Mutating a minibinder against a Bradyrhizobium Ivy family lysozyme inhibitor

The target is an Ivy family c-type lysozyme inhibitor from an unclassified Bradyrhizobium: MQWQFRLGLVVMYVACSPAIAAEPYLSNMIKKPAYAQTLKSLLDHAGNLPSWTQEVLKPKGARVESTAIHAAINGTVYDVFFSCEPHNCNAAALVVMFAPNGTQAWGALLKEGTISYLGTPSDAQQAVLKKELGPKL

The starting design is a 65-residue minibinder: NKDRYEILAIIPFYDDDDDEYIVEIYFVRIDENGNPRDFLARYSYDDDDTDEEIEEAAREYVSNI

Predicted starting complex, target first:
Amino acid sequence: MQWQFRLGLVVMYVACSPAIAAEPYLSNMIKKPAYAQTLKSLLDHAGNLPSWTQEVLKPKGARVESTAIHAAINGTVYDVFFSCEPHNCNAAALVVMFAPNGTQAWGALLKEGTISYLGTPSDAQQAVLKKELGPKL
Amino acid sequence: NKDRYEILAIIPFYDDDDDEYIVEIYFVRIDENGNPRDFLARYSYDDDDTDEEIEEAAREYVSNI
Repeated sequence: MQWQFRLGLVVMYVACSPAIAAEPYLSNMIKKPAYAQTLKSLLDHAGNLPSWTQEVLKPKGARVESTAIHAAINGTVYDVFFSCEPHNCNAAALVVMFAPNGTQAWGALLKEGTISYLGTPSDAQQAVLKKELGPKL
Repeated sequence: NKDRYEILAIIPFYDDDDDEYIVEIYFVRIDENGNPRDFLARYSYDDDDTDEEIEEAAREYVSNI
């Protein structure tokens, strides 16, 4: 199905298939205090992050983001979110993984051809994060 | 990028908290395997922009992600 709209003042056309529940964006999740606080702690402890990543902490921040995916590791389901720097998504991306209820977070940053991990993810978590960092755009 | 993009919605609004005019663009990317993935792009725009300028900039933005 090809979706098109024309902008009058505000065009609110959220086209969802009735048979498929919409997955949230990270910007939706961080309106919940647990996720916001956990994400901020993850980024604050990382140090030396590119400035664009500060937009990821803002519900209305300037960035590109995808809907959540779900990854099961040893019977626990994690929520995984991709974000990237506008106009630079192939080179500047951040993936964040949350434990259930936002109690803990881990991440992977793509910067200048190098992947670095945030929050000391396990080998299994790193594999998920790295896969989600792969080309999205 | 060689992948296909289809814009679902372009939503301009004023963010009272940060005193910013923001555009949200909801779009779908079809990857090289044919799988759709939903995306949201967000950026600030000038309050002087017309609706036509807002739409044109949004389409260019998605084309050059």

None of these binders has been made or assayed, and all structures and outcomes are computed.

At the site, the binder's third strand pairs with the target's backbone, binder D38, L40 and R42 hydrogen-bonding to target T67, E65 and R63. Binder F39 rests against target S66, F82, K136 and L137. Binder D15, R37 and R42 form salt bridges with target K60, E132 and E65, respectively, and the binder's terminal I65 lies against target V64, C89 and L137. Each mutant is built on the running best, initially this design.

The mutant I10F, F27Y, R37A, F39W is a poorer predicted binder. Alanine gives up the salt bridge to target E132 and the hydrogen bonds to target S66 and T67. The bulkier tryptophan reaches target V64 and E65, but both it and binder Y27 lose target L137, and the binder shifts. Either the missing polar contacts or the altered packing could be responsible.

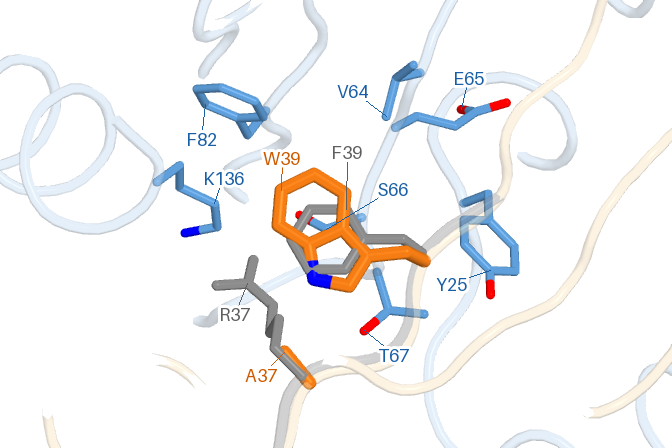
F39W and R37A are shown near target S66, T67, F82 and K136, with old side chains gray, new ones orange and target residues blue. The close-ups each come from a single predicted structure, whose polar contacts are dashed; the text goes by what most predictions agree on, which may be fewer bonds.

I10L, R29M and D51L leave predicted binding about the same. On the second strand, methionine keeps the contact with target L137 but loses those with K136, and the pose moves. Neither leucine holds a contact. Binder R29's hold on target K136 therefore seems dispensable.

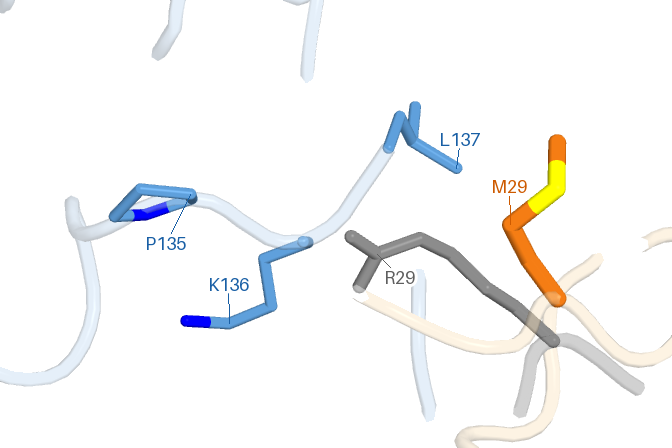
R29M is shown with target P135, K136 and L137.

R37E, F39M, L40Y and I65F are computed to be unfavorable. The charge reversal trades a salt bridge with target E132 for one with K136, leaving the new glutamate near E132's like charge. Binder Y40 adds contact with target R63, but as the pose changes, binder positions 29, 39 and 65 all lose target L137. Repulsion and lost packing may outweigh the gains.

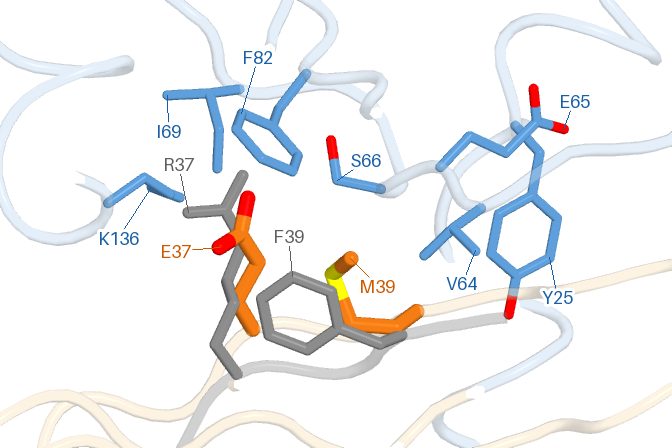
F39M and R37E are shown with target E65, S66, F82 and K136.

For P12F, F39L, A41E and R42T, the predicted effect is strongly negative. The binder cannot be placed reliably, so no contacts explain the result. Most of these mutations fall on the pairing strand, which may tolerate such combined change poorly.

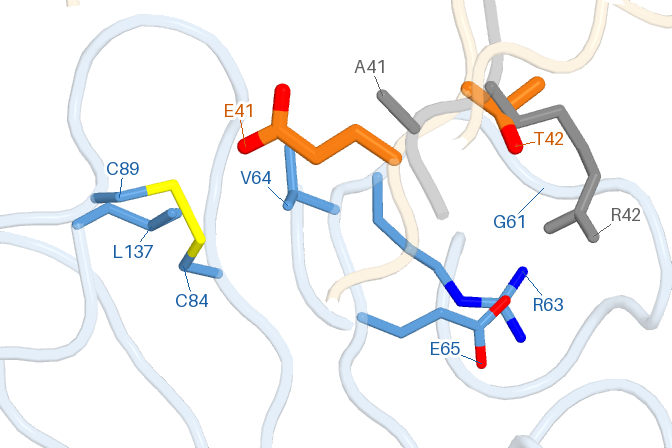
R42T and A41E, laid onto the earlier design's pose, are shown with target R63, V64 and E65.

L8W, F39Y and R42H are computed to be roughly neutral. Histidine keeps the backbone pairing with target R63 and replaces the E65 salt bridge with a hydrogen bond, while tyrosine preserves most of phenylalanine's packing. On the first strand, binder W8 and I10 gain backbone bonds to target Y13 and V11. A salt bridge from binder position 42 appears replaceable.

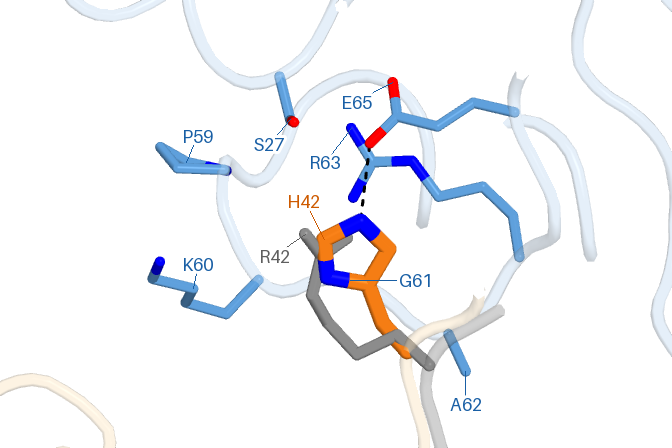
R42H is shown with target K60, R63 and E65.

I7L, D38I, R42Y and R59E are predicted to impair binding. In a shifted pose, binder Y42 touches only target K60, having lost the R63 backbone pairing and the E65 salt bridge. Binder I38 still pairs with target T67, and the other mutated residues make no lasting contact, so tyrosine is the likeliest cause.

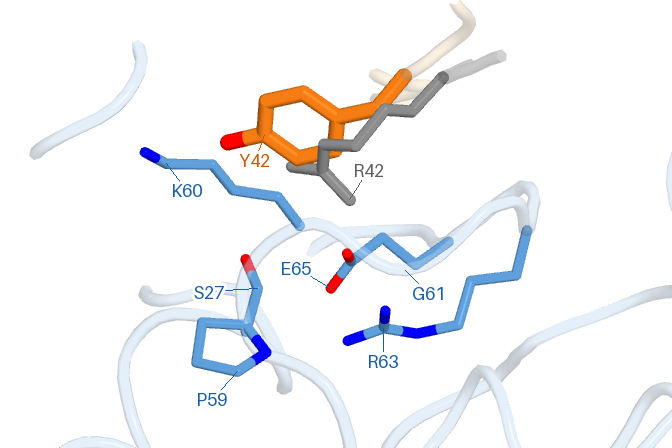
R42Y is shown with target K60, R63 and E65.

With A9V, Y26A and F39S, the design is a poorer predicted binder. Removing the aromatic rings ends binder position 26's contact with target Y25 and position 39's with the patch around target F82, and the binder moves. Binder V9 adds nothing. Small side chains probably leave too much of this surface uncovered.

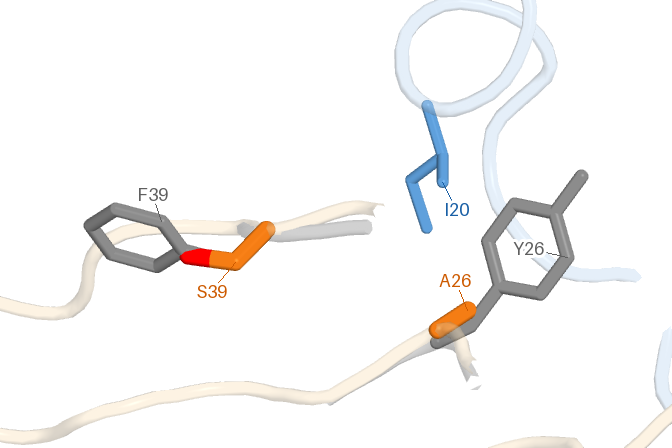
F39S and Y26A are shown with target I20, the old binder laid onto the new pose.

Y26I, R29F, F39K and R42K are computed to be highly unfavorable. No dependable complex emerges to explain why. One possibility is that lysine at binder position 39 brings a charge against the nonpolar target residues F82 and L137.

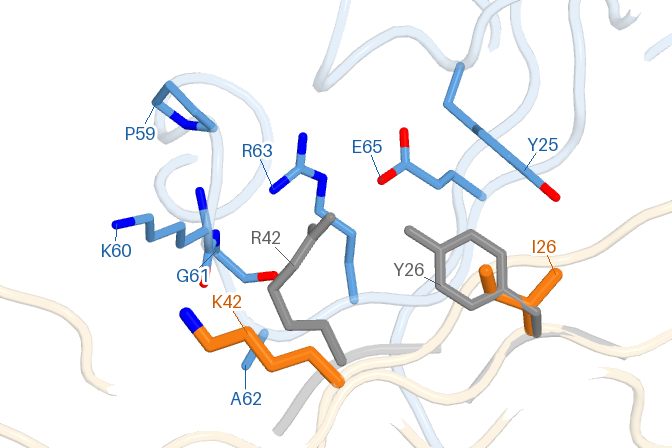
R42K and Y26I, laid onto the earlier design's pose, are shown with target Y25, K60 and E65.

L8F, A9L, F27M and R37Y are predicted to impair binding severely. Again the placement is too uncertain to read contacts from. Tyrosine cannot reproduce arginine's salt bridge to target E132, but alanine and glutamate there came with smaller losses, so that is unlikely to be the whole reason.

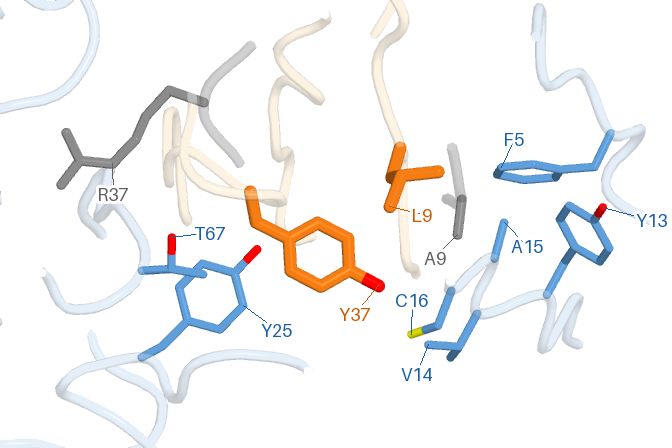
R37Y and A9L, laid onto the earlier design's pose, are shown with target Y13, V14, Y25 and T67.

The predicted effect of I22E, L40M and D51I is negative. Methionine retains leucine's contacts with target Y25 and E65 and extends to R63. However, the pose shifts, binder R42 loses its salt bridge to target E65, and binder Y61 leaves target P86. The longer side chain may disturb its neighbors, though the other mutations, which make little or no contact, cannot be excluded.

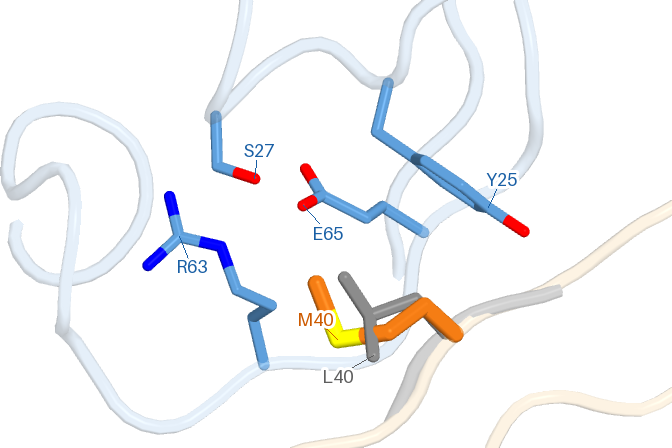
L40M is shown with target Y25, R63 and E65.

N1E, R42K and E55M give a poorer predicted binder. Lysine keeps the salt bridge to target E65, remains near the positive R63, and exchanges contacts with G61 for a hydrogen bond to S27. Binder M55 only grazes target L9, and binder R29 releases target K136. These modest differences do not clearly explain the loss.

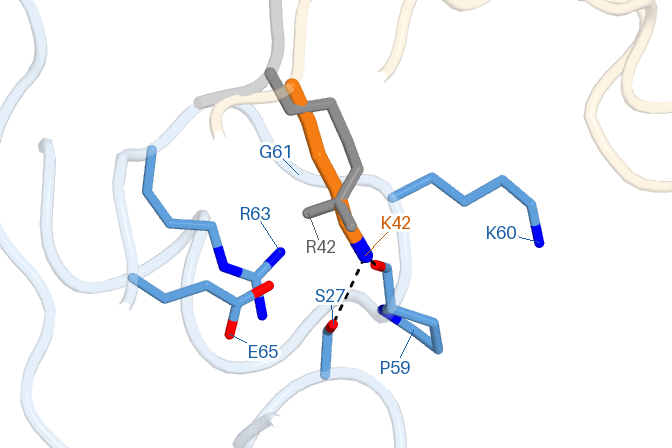
R42K is shown with target S27, P59, R63 and E65.

I25V, P36R and I65L make little difference to predicted binding. The terminal leucine loses target V64 but still lies against C89 and L137 and adds a backbone bond to C89. Binder V25 and R36 stay clear of the target. Either branched aliphatic residue seems acceptable at the binder's end.

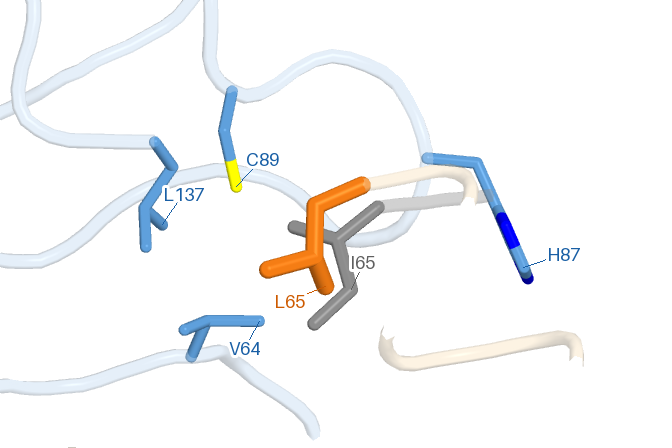
I65L is shown with target V64, C89 and L137.

R42I, D47P and E60D are predicted to improve binding, and this mutant becomes the running best. Isoleucine gives up the salt bridge to target E65 but keeps the backbone pairing with R63 and nestles against K60 and R63. A β-branched residue suits a strand, and removing a positive charge beside these basic residues plausibly helps. Binder E24 replaces D15 as the partner of target K60. Binder P47 and D60 make no lasting contact, although they could contribute through the fold.

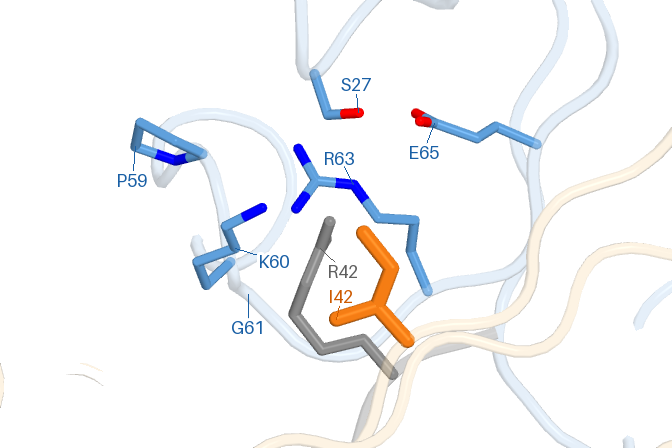
R42I is shown with target K60, R63 and E65.

L8K, F39M and R59H are computed to be favorable and are carried forward. Methionine keeps the backbone hydrogen bond to target Y25 and the packing with S66 and L137, but loses F82 and K136. Binder I65 gains a backbone bond to target H87, while binder K8 and H59 hold no contact. The contacts do not readily explain the gain, and since F39M also appears in an earlier, poorer mutant, context probably matters.

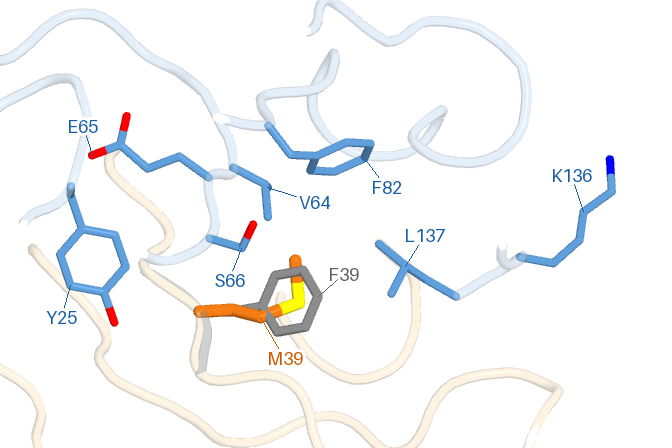
F39M is shown with target Y25, S66, F82 and L137.

M39G, I42R and I65L make a much poorer predicted binder. Glycine keeps the backbone bond to target Y25 but has no side chain to cover S66 and L137, and it tends to destabilize strands. Arginine regains the salt bridge to target E65, along with the like charge near R63. Because I65L appears earlier in a neutral mutant, the strand mutations are the likelier causes.

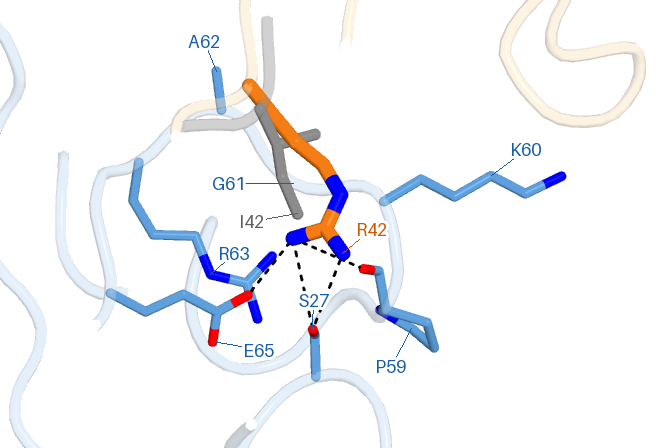
I42R is shown with target K60, R63 and E65.

For E24N, D38L and N64L, the predicted effect is negative. Asparagine loses the salt bridge to target K60, and binder positions 64 and 65 lose their hydrogen bonds to target H87. Binder L38 adds packing against target Y25 and T67, apparently too little to compensate.

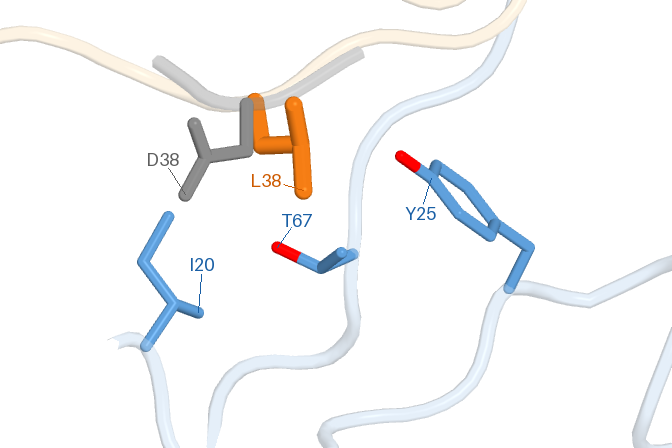
D38L is shown with target I20, Y25 and T67, the old binder laid onto the new pose.

F13E, Y26M, L40H and Y61I leave predicted binding essentially unchanged. In a shifted pose, binder E13 swaps packing against target K60 for a salt bridge, and binder H40 adds a hydrogen bond to target E65 while keeping leucine's contacts. Binder M26 only brushes target Y25, and binder I61 loses target P86. The polar gains may offset the reduced packing.

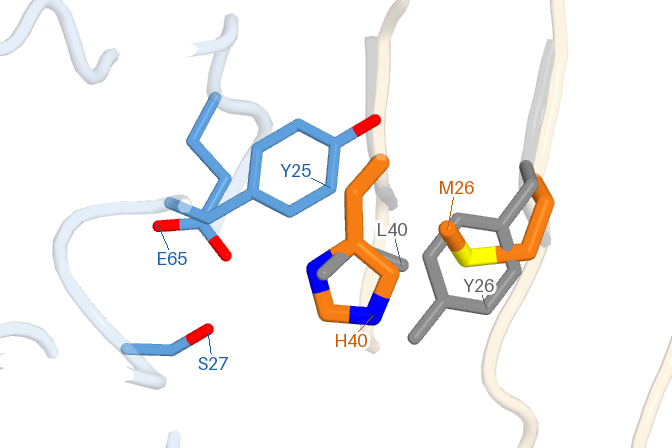
L40H and Y26M are shown with target Y25, S27 and E65.

D15Y, D18S, D38E and Y61V yield a better predicted binder, which becomes the running best. Where aspartate only skims target K60, binder Y15 lies against M1, W3 and K60 of the target. Binder F13 and P47 also gain contacts with target F5 and R6. Binder E38 preserves the backbone pairing with target T67, and binder V61 keeps target H87 while losing P86. Aromatic packing against the target's N-terminal segment is a plausible source of the gain, though no mutant isolates it.

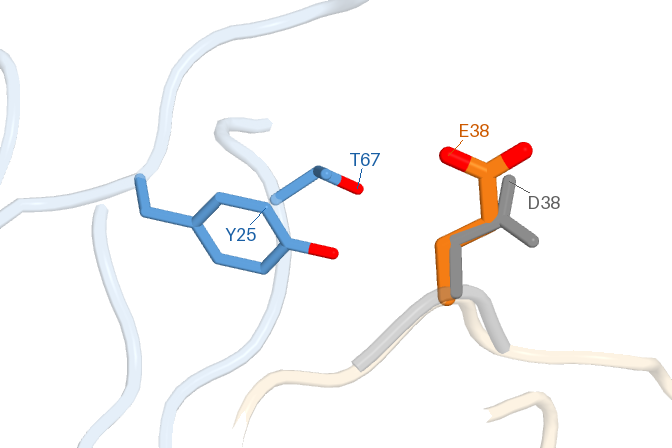
D38E is shown with target Y25 and T67, the old binder laid onto the new pose.

The overall best carries L8K, D15Y, D18S, D38E, F39M, R42I, D47P, R59H, E60D and Y61V: NKDRYEIKAIIPFYYDDSDEYIVEIYFVRIDENGNPREMLAIYSYDPDDTDEEIEEAAHDVVSNI

It is a far better predicted binder than the start, and its interface is modelled with confidence. The third strand still pairs with target R63, E65 and T67. The first strand and following loop now also pair with the target's N-terminal segment, binder K8, I10, P12, Y14 and D16 bonding to the backbone of target Y13, V11, R6, Q4 and Q2. From the helix, binder D51 forms a salt bridge with target R6, and binder I54 contacts target R6 and L9.

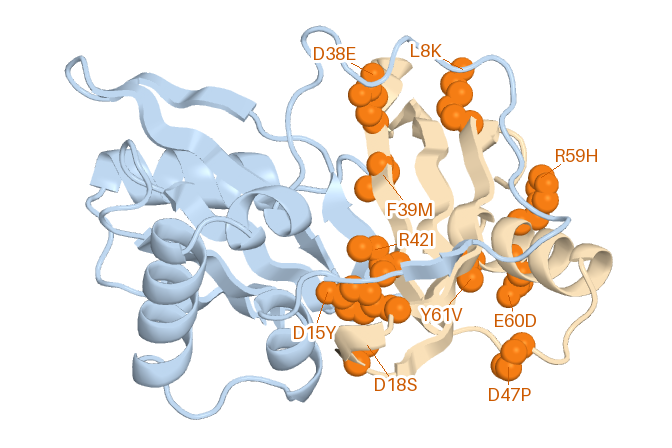
The whole final complex is shown with the target pale blue, the binder pale orange and side chains that differ from the start as orange spheres.

The predictions favor a binder that pairs its backbone with both target R63 to T67 and the target's N-terminal segment, although side-chain preferences are inferences from grouped mutations. On the binder's third strand, they favor arginine at 37 facing target E132, methionine or a single aromatic ring at 39, leucine or histidine at 40 against target Y25, and isoleucine at 42 beside target K60 and R63. Elsewhere on the binder, they favor tyrosine at 15 against target M1 and W3, an acidic residue such as E24 within reach of target K60, and a branched aliphatic residue at 65 whose backbone bonds to the target's H87 to C89 loop. They argue against replacing binder R37, and against very small, charged or tryptophan side chains at 39, methionine or tyrosine at 40, and lysine, tyrosine or threonine at 42.